# Mutating a nanobody against an addiction module antidote protein

The starting design was a 123-residue nanobody modelled on a largely helical patch of a bacterial addiction module antidote protein. All structures and binding effects reported here came from prediction, not measurement.

Target sequence: MKATKPFDEMVIQMYRDDPALAAEMLNACLKDGNTEEFLLALRHVTKAFGGMPEVARATGLHEKTLYKSLSGKGNPNLKTLIGVAGAMGMRIALVPAEKQHDHQP

Starting nanobody: QVQLVESGGGLVQAGGSLRLSCAASGRTSSLRITAWFRQAPGKEREFVAAVIFRTATRYADSVKGRFTISRDNAKNTVFLQMNSLKPEDTAVYYCAATASLRDGSDPEDYTYWGQGTQVTVSS

In silico complex, binder last:
Amino acid sequence: MKATKPFDEMVIQMYRDDPALAAEMLNACLKDGNTEEFLLALRHVTKAFGGMPEVARATGLHEKTLYKSLSGKGNPNLKTLIGVAGAMGMRIALVPAEKQHDHQP
Amino acid sequence: QVQLVESGGGLVQAGGSLRLSCAASGRTSSLRITAWFRQAPGKEREFVAAVIFRTATRYADSVKGRFTISRDNAKNTVFLQMNSLKPEDTAVYYCAATASLRDGSDPEDYTYWGQGTQVTVSS
Repeated sequence: MKATKPFDEMVIQMYRDDPALAAEMLNACLKDGNTEEFLLALRHVTKAFGGMPEVARATGLHEKTLYKSLSGKGNPNLKTLIGVAGAMGMRIALVPAEKQHDHQP
Repeated sequence: QVQLVESGGGLVQAGGSLRLSCAASGRTSSLRITAWFRQAPGKEREFVAAVIFRTATRYADSVKGRFTISRDNAKNTVFLQMNSLKPEDTAVYYCAATASLRDGSDPEDYTYWGQGTQVTVSS
């Protein structure tokens, strides 16, 4: 196999090098409505910024619960999302939705 | 949903350079990885280089230091600058893209493919 080392490690390091990029990725996934990719990105960000132990400490959840909530079929609660954002030095905020280009008569 | 069109292939002597382009059109805002693969006659399609999201790059060991992948976000175009070309770089080069940020080194991970552009490096 000509492919290099594990891809996940490269993505995790990309986020460590540029926390603003991690936030951009998460926001892009939310904008697309792609929850499966959002959860994957969230797992990568969690590993990049302190891992499950740090998020568990910040949220009061056990690591096993965090792994399950961030799995491909997980449904992380708001406290978990705030904890992950805090680990990367970010806050969660709502922004107005973008206007659609509406050419309908 | 997404169309990829490669250009810039051709015939070049060993030691020379070529610049490949991959223009993406359609619903491109969801793409997370754009990559180049290549396939020489009688061989399996192999990973060459990828740009992940907007900044991170990844290269196969065989091309590292000689090839550079870059992205023009304004034009939805990804480039592969190929320098110090060798006869073993001869192949059909394919642009590929996916909306998934999973392992991007396997052709099976990519949803969209271009038609390919021939690169021939003569000695």

Numbering is sequential along each chain, not by an antibody scheme. Binder residues Ile33 (CDR1), Ile52 and Arg58 (CDR2), and Leu101 and Asp103 (CDR3) surrounded the target's Phe7. Ile52 and Arg58 also met target Met10, while Phe53 covered target Leu21, Glu24 and Met25. Binder Arg32, Arg54 and Arg102 formed salt bridges with target Asp32, Glu24 and Glu37, respectively. Binder Ser100 and the Leu101 backbone also hydrogen-bonded to Glu37.

Each variant was built on the incumbent, the best design so far, and compared with it.

## 1. Positions 52 and 103

With isoleucine 52 to lysine and aspartate 103 to threonine, predicted recognition of the target was poorer than the incumbent's. Both original residues had rested on target Phe7, and the variant could not be placed reliably. A charge in that nonpolar patch may have been costly, but the mutations were not separated.

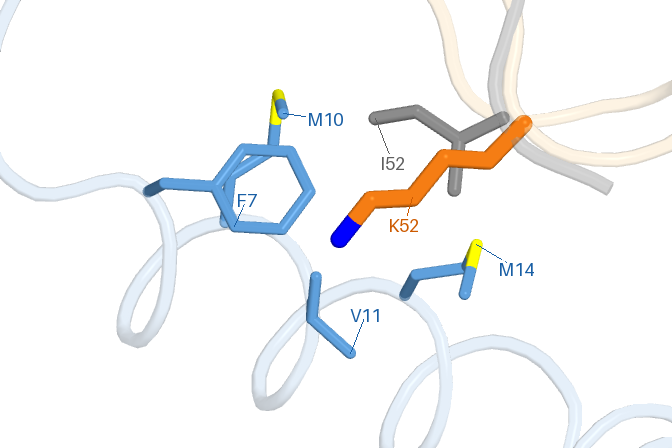
Isoleucine 52 to lysine, overlaid on the earlier pose near target Phe7, Met10, Val11 and Met14, with the old side chain gray, the new one orange and target residues blue. Here and below, any dashes link polar atoms that lie close in one sampled model; only those that persist from model to model count as bonds in the text.

## 2. Positions 33, 55 and 104

Isoleucine 33 to threonine, threonine 55 to proline and glycine 104 to glutamate were logged as likely looser in the model. Ile33 had leaned on target Phe7, while the other two only brushed the target. No dependable pose emerged, so the cause stayed open.

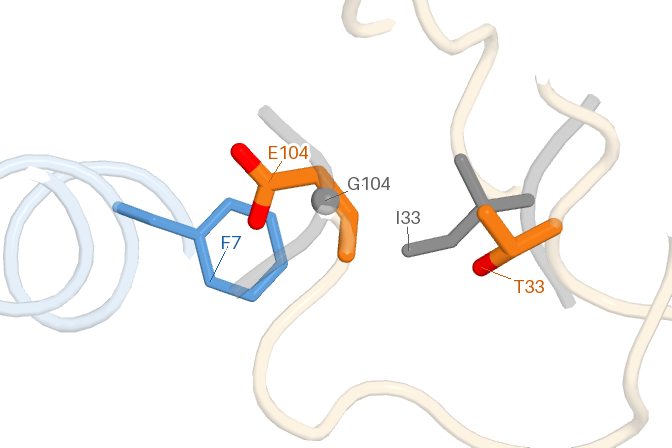
Glycine 104 to glutamate and isoleucine 33 to threonine, with target Phe7.

## 3. Positions 59, 102 and 104

Modelling tyrosine 59 to glutamine, arginine 102 to leucine and glycine 104 to leucine suggested poorer binding. Leucine could not keep Arg102's salt bridge to target Glu37, and Tyr59 had made no lasting contact. The variant's placement was too uncertain to assign blame.

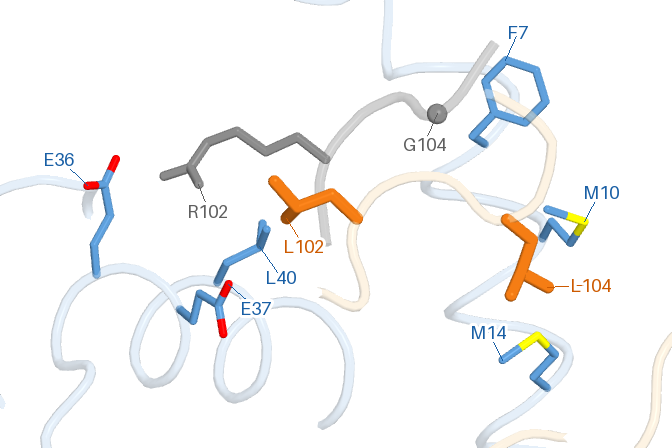
Arginine 102 to leucine and glycine 104 to leucine, with target Phe7, Glu36, Glu37 and Leu40.

## 4. Position 58

Arginine 58 to phenylalanine yielded a binder predicted to grip far more firmly. The new CDR2 ring kept arginine's contacts with target Phe7 and Met10 and added Pro6. A flat, uncharged ring probably suited this nonpolar surface better than a flexible, charged chain. This variant became the incumbent.

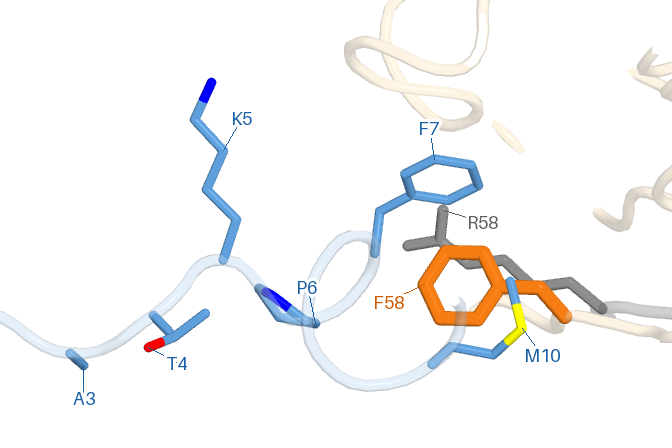
Arginine 58 to phenylalanine, with target Pro6, Phe7 and Met10.

## 5. Positions 52 and 100

Isoleucine 52 to valine with serine 100 to leucine: a far worse predicted binder. Ile52 had spanned target Phe7, Met10 and Met14, whereas the shorter valine reached only Met14. Leu100 lay against target Glu37 without serine's hydrogen bond. Either loss could have mattered, despite new contacts from binder Arg102 to target Glu36 and Leu40.

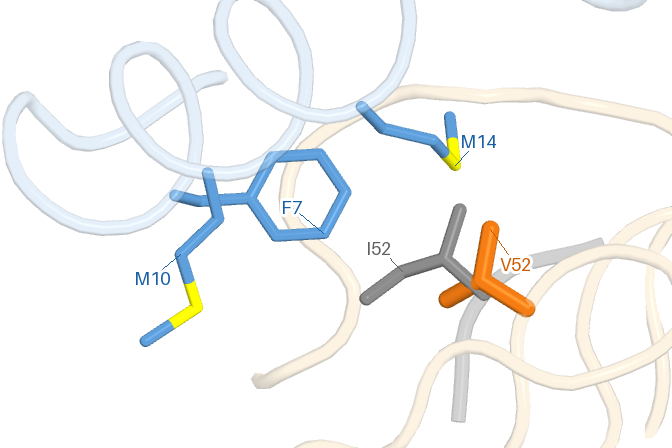
Isoleucine 52 to valine, with target Phe7, Met10 and Met14.

## 6. Positions 56 and 99

With alanine 56 to tyrosine and alanine 99 to serine, predicted recognition improved. Tyr56 extended alanine's contact with target Met14 to Leu21, and Ser99 grazed target Met25 as well as Glu37. Binder Arg102 gained a salt bridge to target Glu36. Neither mutation could be credited alone, and both entered the new incumbent.

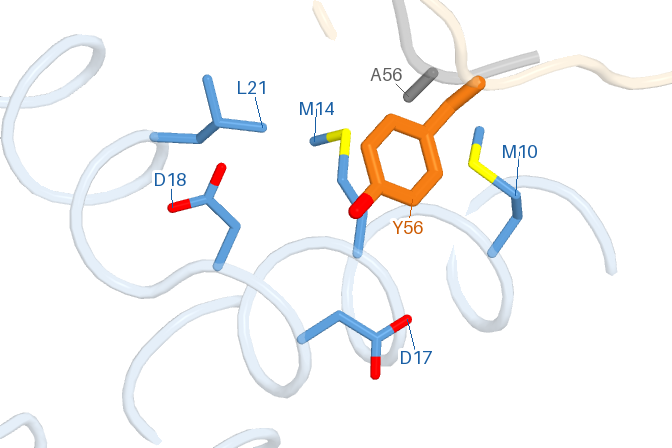
Alanine 56 to tyrosine, with target Met10, Met14 and Leu21.

## 7. Position 52

Isoleucine 52 to alanine was logged as likely looser in the model. Packing against target Phe7, Met10 and Met14 shrank to a faint touch on Met10, and binder Tyr56 left target Leu21. With its neighbours unchanged, a methyl group seemed too small for the space.

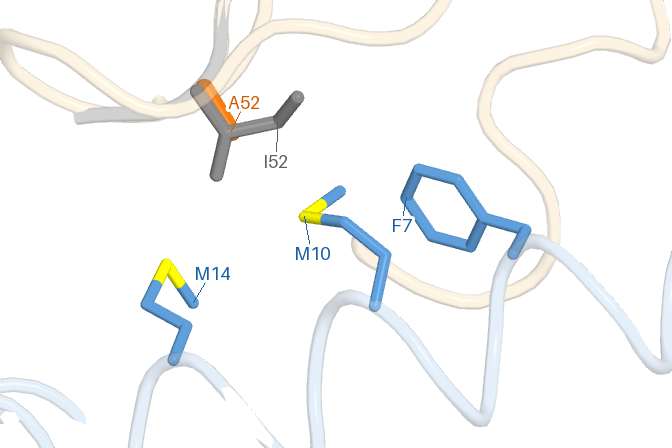
Isoleucine 52 to alanine, with target Phe7, Met10 and Met14.

## 8. Positions 58 and 101

Modelling phenylalanine 58 to isoleucine with leucine 101 to arginine suggested far poorer binding, and no trustworthy pose was found. The pair removed the ring beside target Pro6 and put a charge where leucine had met target Phe7 and Met25. Both changes plausibly hurt nonpolar packing.

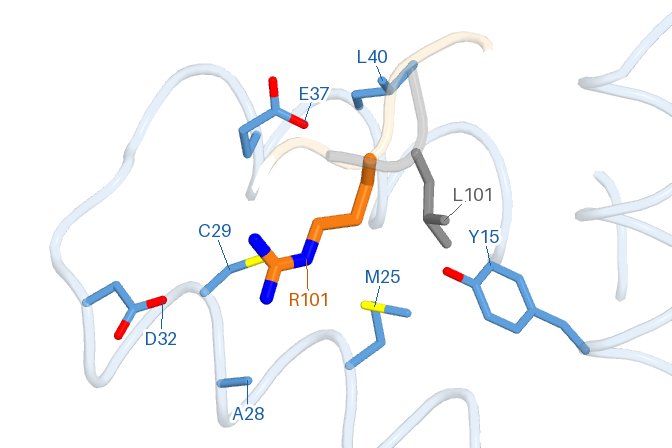
Leucine 101 to arginine, with target Tyr15, Met25, Glu37 and Leu40.

## 9. Positions 57 and 99

Threonine 57 to arginine with serine 99 to glycine yielded a weaker predicted grip. Position 57 lost its light touch on target Met10, while position 99 kept its marginal contacts. Elsewhere, binder Phe47 reached target Ala3, but Phe58 left target Pro6, and salt bridges from Arg102 to target Glu36 and Asp103 to target Lys5 disappeared. The cost may have been indirect.

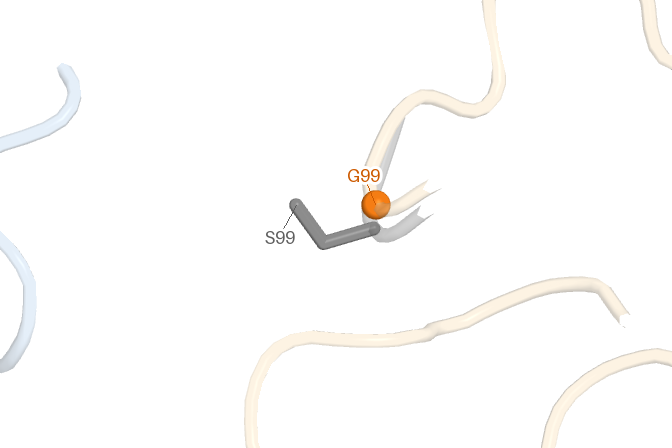
Serine 99 to glycine, with no target residue near enough to draw.

## 10. Position 101

Leucine 101 to methionine: essentially no change in predicted binding, so the incumbent stayed. Methionine traded target Phe7 for Val11, keeping Met25 and the backbone hydrogen bond to Glu37. This CDR3 site appeared to accept either nonpolar chain.

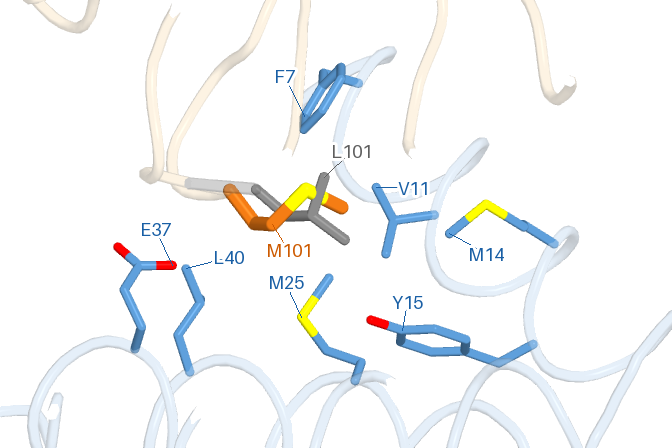
Leucine 101 to methionine, with target Phe7, Val11, Met25 and Glu37.

## 11. Position 58

With phenylalanine 58 to leucine, predicted recognition was poorer. Leucine held target Phe7 but lost Pro6 and Met10, and binder Asp103 lost its salt bridge to target Lys5. Being hydrophobic was apparently insufficient without the ring's breadth.

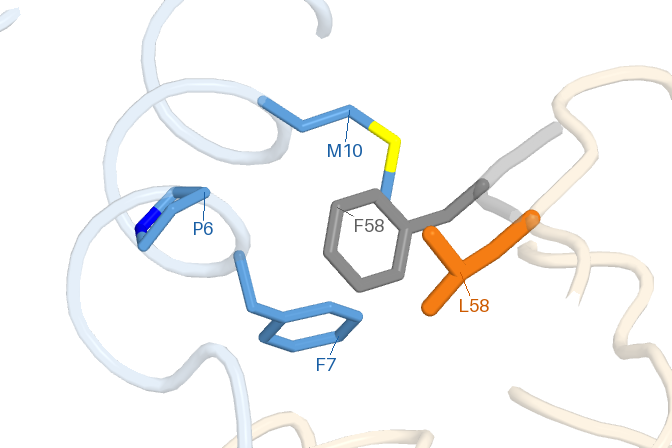
Phenylalanine 58 to leucine, with target Pro6, Phe7 and Met10.

## 12. Position 53

Phenylalanine 53 to proline was logged as likely far looser in the model. The CDR2 ring had covered target Met14, Leu21 and Met25, whereas proline only skimmed Leu21. The salt bridge to target Lys5 also went. In this setting, proline probably left too much nonpolar surface uncovered.

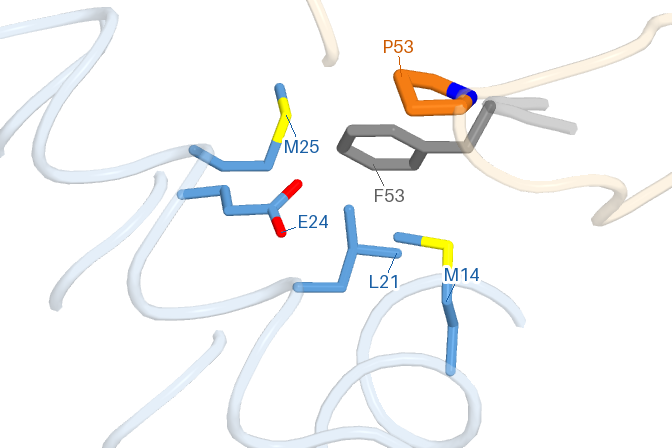
Phenylalanine 53 to proline, with target Met14, Leu21 and Met25.

## 13. Positions 52, 53 and 101

Modelling isoleucine 52 to alanine, phenylalanine 53 to proline and leucine 101 to methionine together suggested roughly unchanged binding, although the first two had each been unfavorable alone. Ala52 now sat against target Met10, Pro53 against Met14 and Leu21, and Met101 against Val11 and Met25. Binder Arg54 gained contact with target Leu21 and a salt bridge to Asp18. The smaller residues may have let CDR2 settle differently, so their costs did not add. The incumbent stayed.

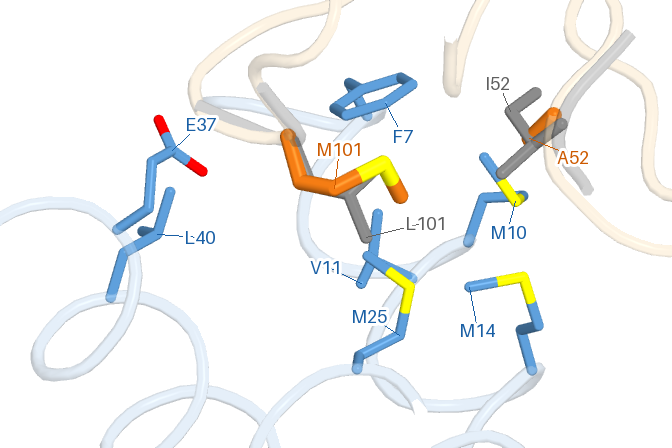
Leucine 101 to methionine and isoleucine 52 to alanine, with target Phe7, Met10, Val11 and Met25.

## 14. Positions 53 and 103

Phenylalanine 53 to histidine with aspartate 103 to leucine yielded a far weaker predicted grip. The pose shifted: His53 hydrogen-bonded to target Glu24 but left Met14, and binder Arg54 lost its salt bridge to Glu24. Leu103 met target Phe7 in place of the salt bridge to Lys5. The new contacts apparently did not repay the losses.

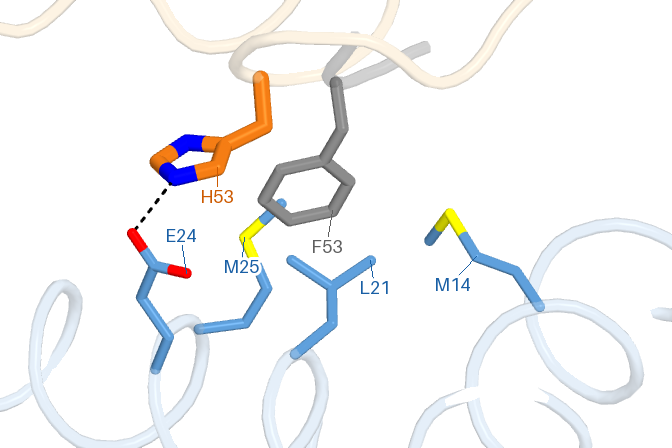
Phenylalanine 53 to histidine, with target Met14, Leu21, Glu24 and Met25.

## 15. Position 58

Phenylalanine 58 to isoleucine: a worse predicted binder. Isoleucine kept target Phe7 and Met10 but missed Pro6, as leucine and arginine had. Binder Ile52, Phe53 and Tyr56 also lost some packing, suggesting that the ring helped seat the whole loop.

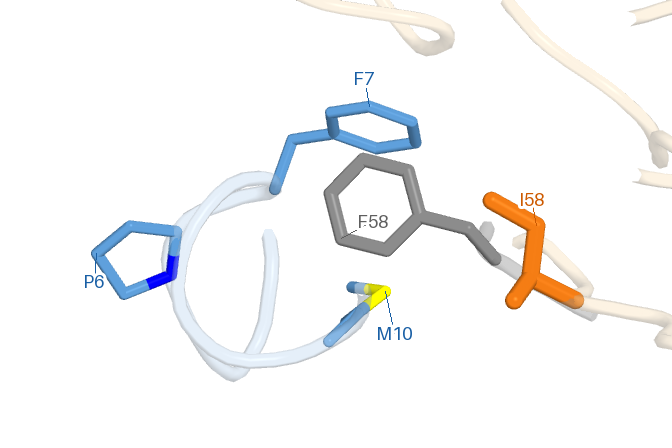
Phenylalanine 58 to isoleucine, with target Pro6, Phe7 and Met10.

## 16. Positions 52 and 99

With isoleucine 52 to asparagine and serine 99 to asparagine, predicted recognition was far poorer. Asn52 only grazed target Met14, Asn99 made no lasting contact, and binder Phe53 left target Met14 and Met25. A polar amide probably fitted badly in isoleucine's nonpolar site, though position 99 may have contributed.

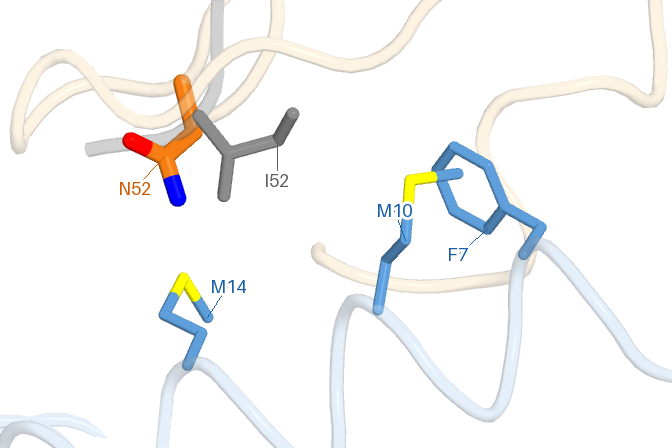
Isoleucine 52 to asparagine, with target Phe7, Met10 and Met14.

## 17. Positions 30, 56 and 105

Serine 30 to glycine, tyrosine 56 to asparagine and serine 105 to threonine were logged as likely tighter in the model. Position 30 stayed clear of the target, Asn56 kept target Met14 but gave up Leu21, and Thr105 newly brushed target Phe7. These contacts did not explain the gain, but a ring at 56 was evidently dispensable. All three mutations were carried forward.

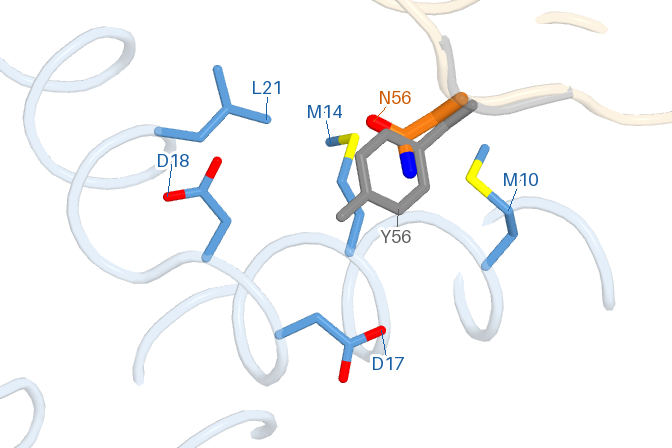
Tyrosine 56 to asparagine, with target Met10, Met14, Asp18 and Leu21.

## What the predictions favor for this target

Variant 17 was the best design overall, with a confidently modelled interface and predicted binding far better than the start's. It differed from the start by Gly30, Asn56, Phe58, Ser99 and Thr105.

Final nanobody: QVQLVESGGGLVQAGGSLRLSCAASGRTSGLRITAWFRQAPGKEREFVAAVIFRTNTFYADSVKGRFTISRDNAKNTVFLQMNSLKPEDTAVYYCAATSSLRDGTDPEDYTYWGQGTQVTVSS

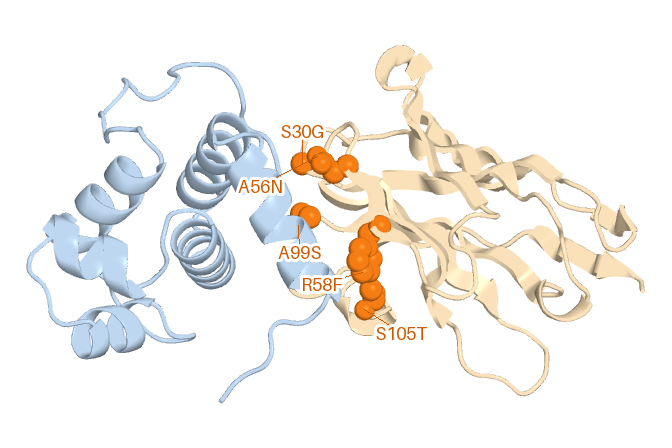
The final complex, with the target pale blue, the binder pale orange and side chains that differ from the start as orange spheres.

The predictions favor broad coverage of the target's nonpolar Pro6, Phe7, Met10, Met14, Leu21 and Met25, mainly by CDR2. The clearest preference was phenylalanine at binder position 58, which alone among the residues tried there reached Pro6. Isoleucine at 52 and phenylalanine at 53 covered much of the rest, and smaller residues matched them only when combined with each other and Met101. Position 101 accepted leucine or methionine, and position 56 did not need an aromatic ring. Binder Ile33 and Arg32 completed the packing on target Phe7 and Met25.

Around that core, the favored design paired binder Arg54 with target Glu24 and binder Asp103 with target Lys5, while Ser100 and the backbone at 101 hydrogen-bonded to target Glu37. No single mutation isolated the value of these polar contacts.

The predictions argue against replacing the ring at 58 with a branched aliphatic chain, or shrinking 52 or 53 alone. They also disfavor polar or charged replacements at 52, 53 and 101, though these were only tried alongside other mutations.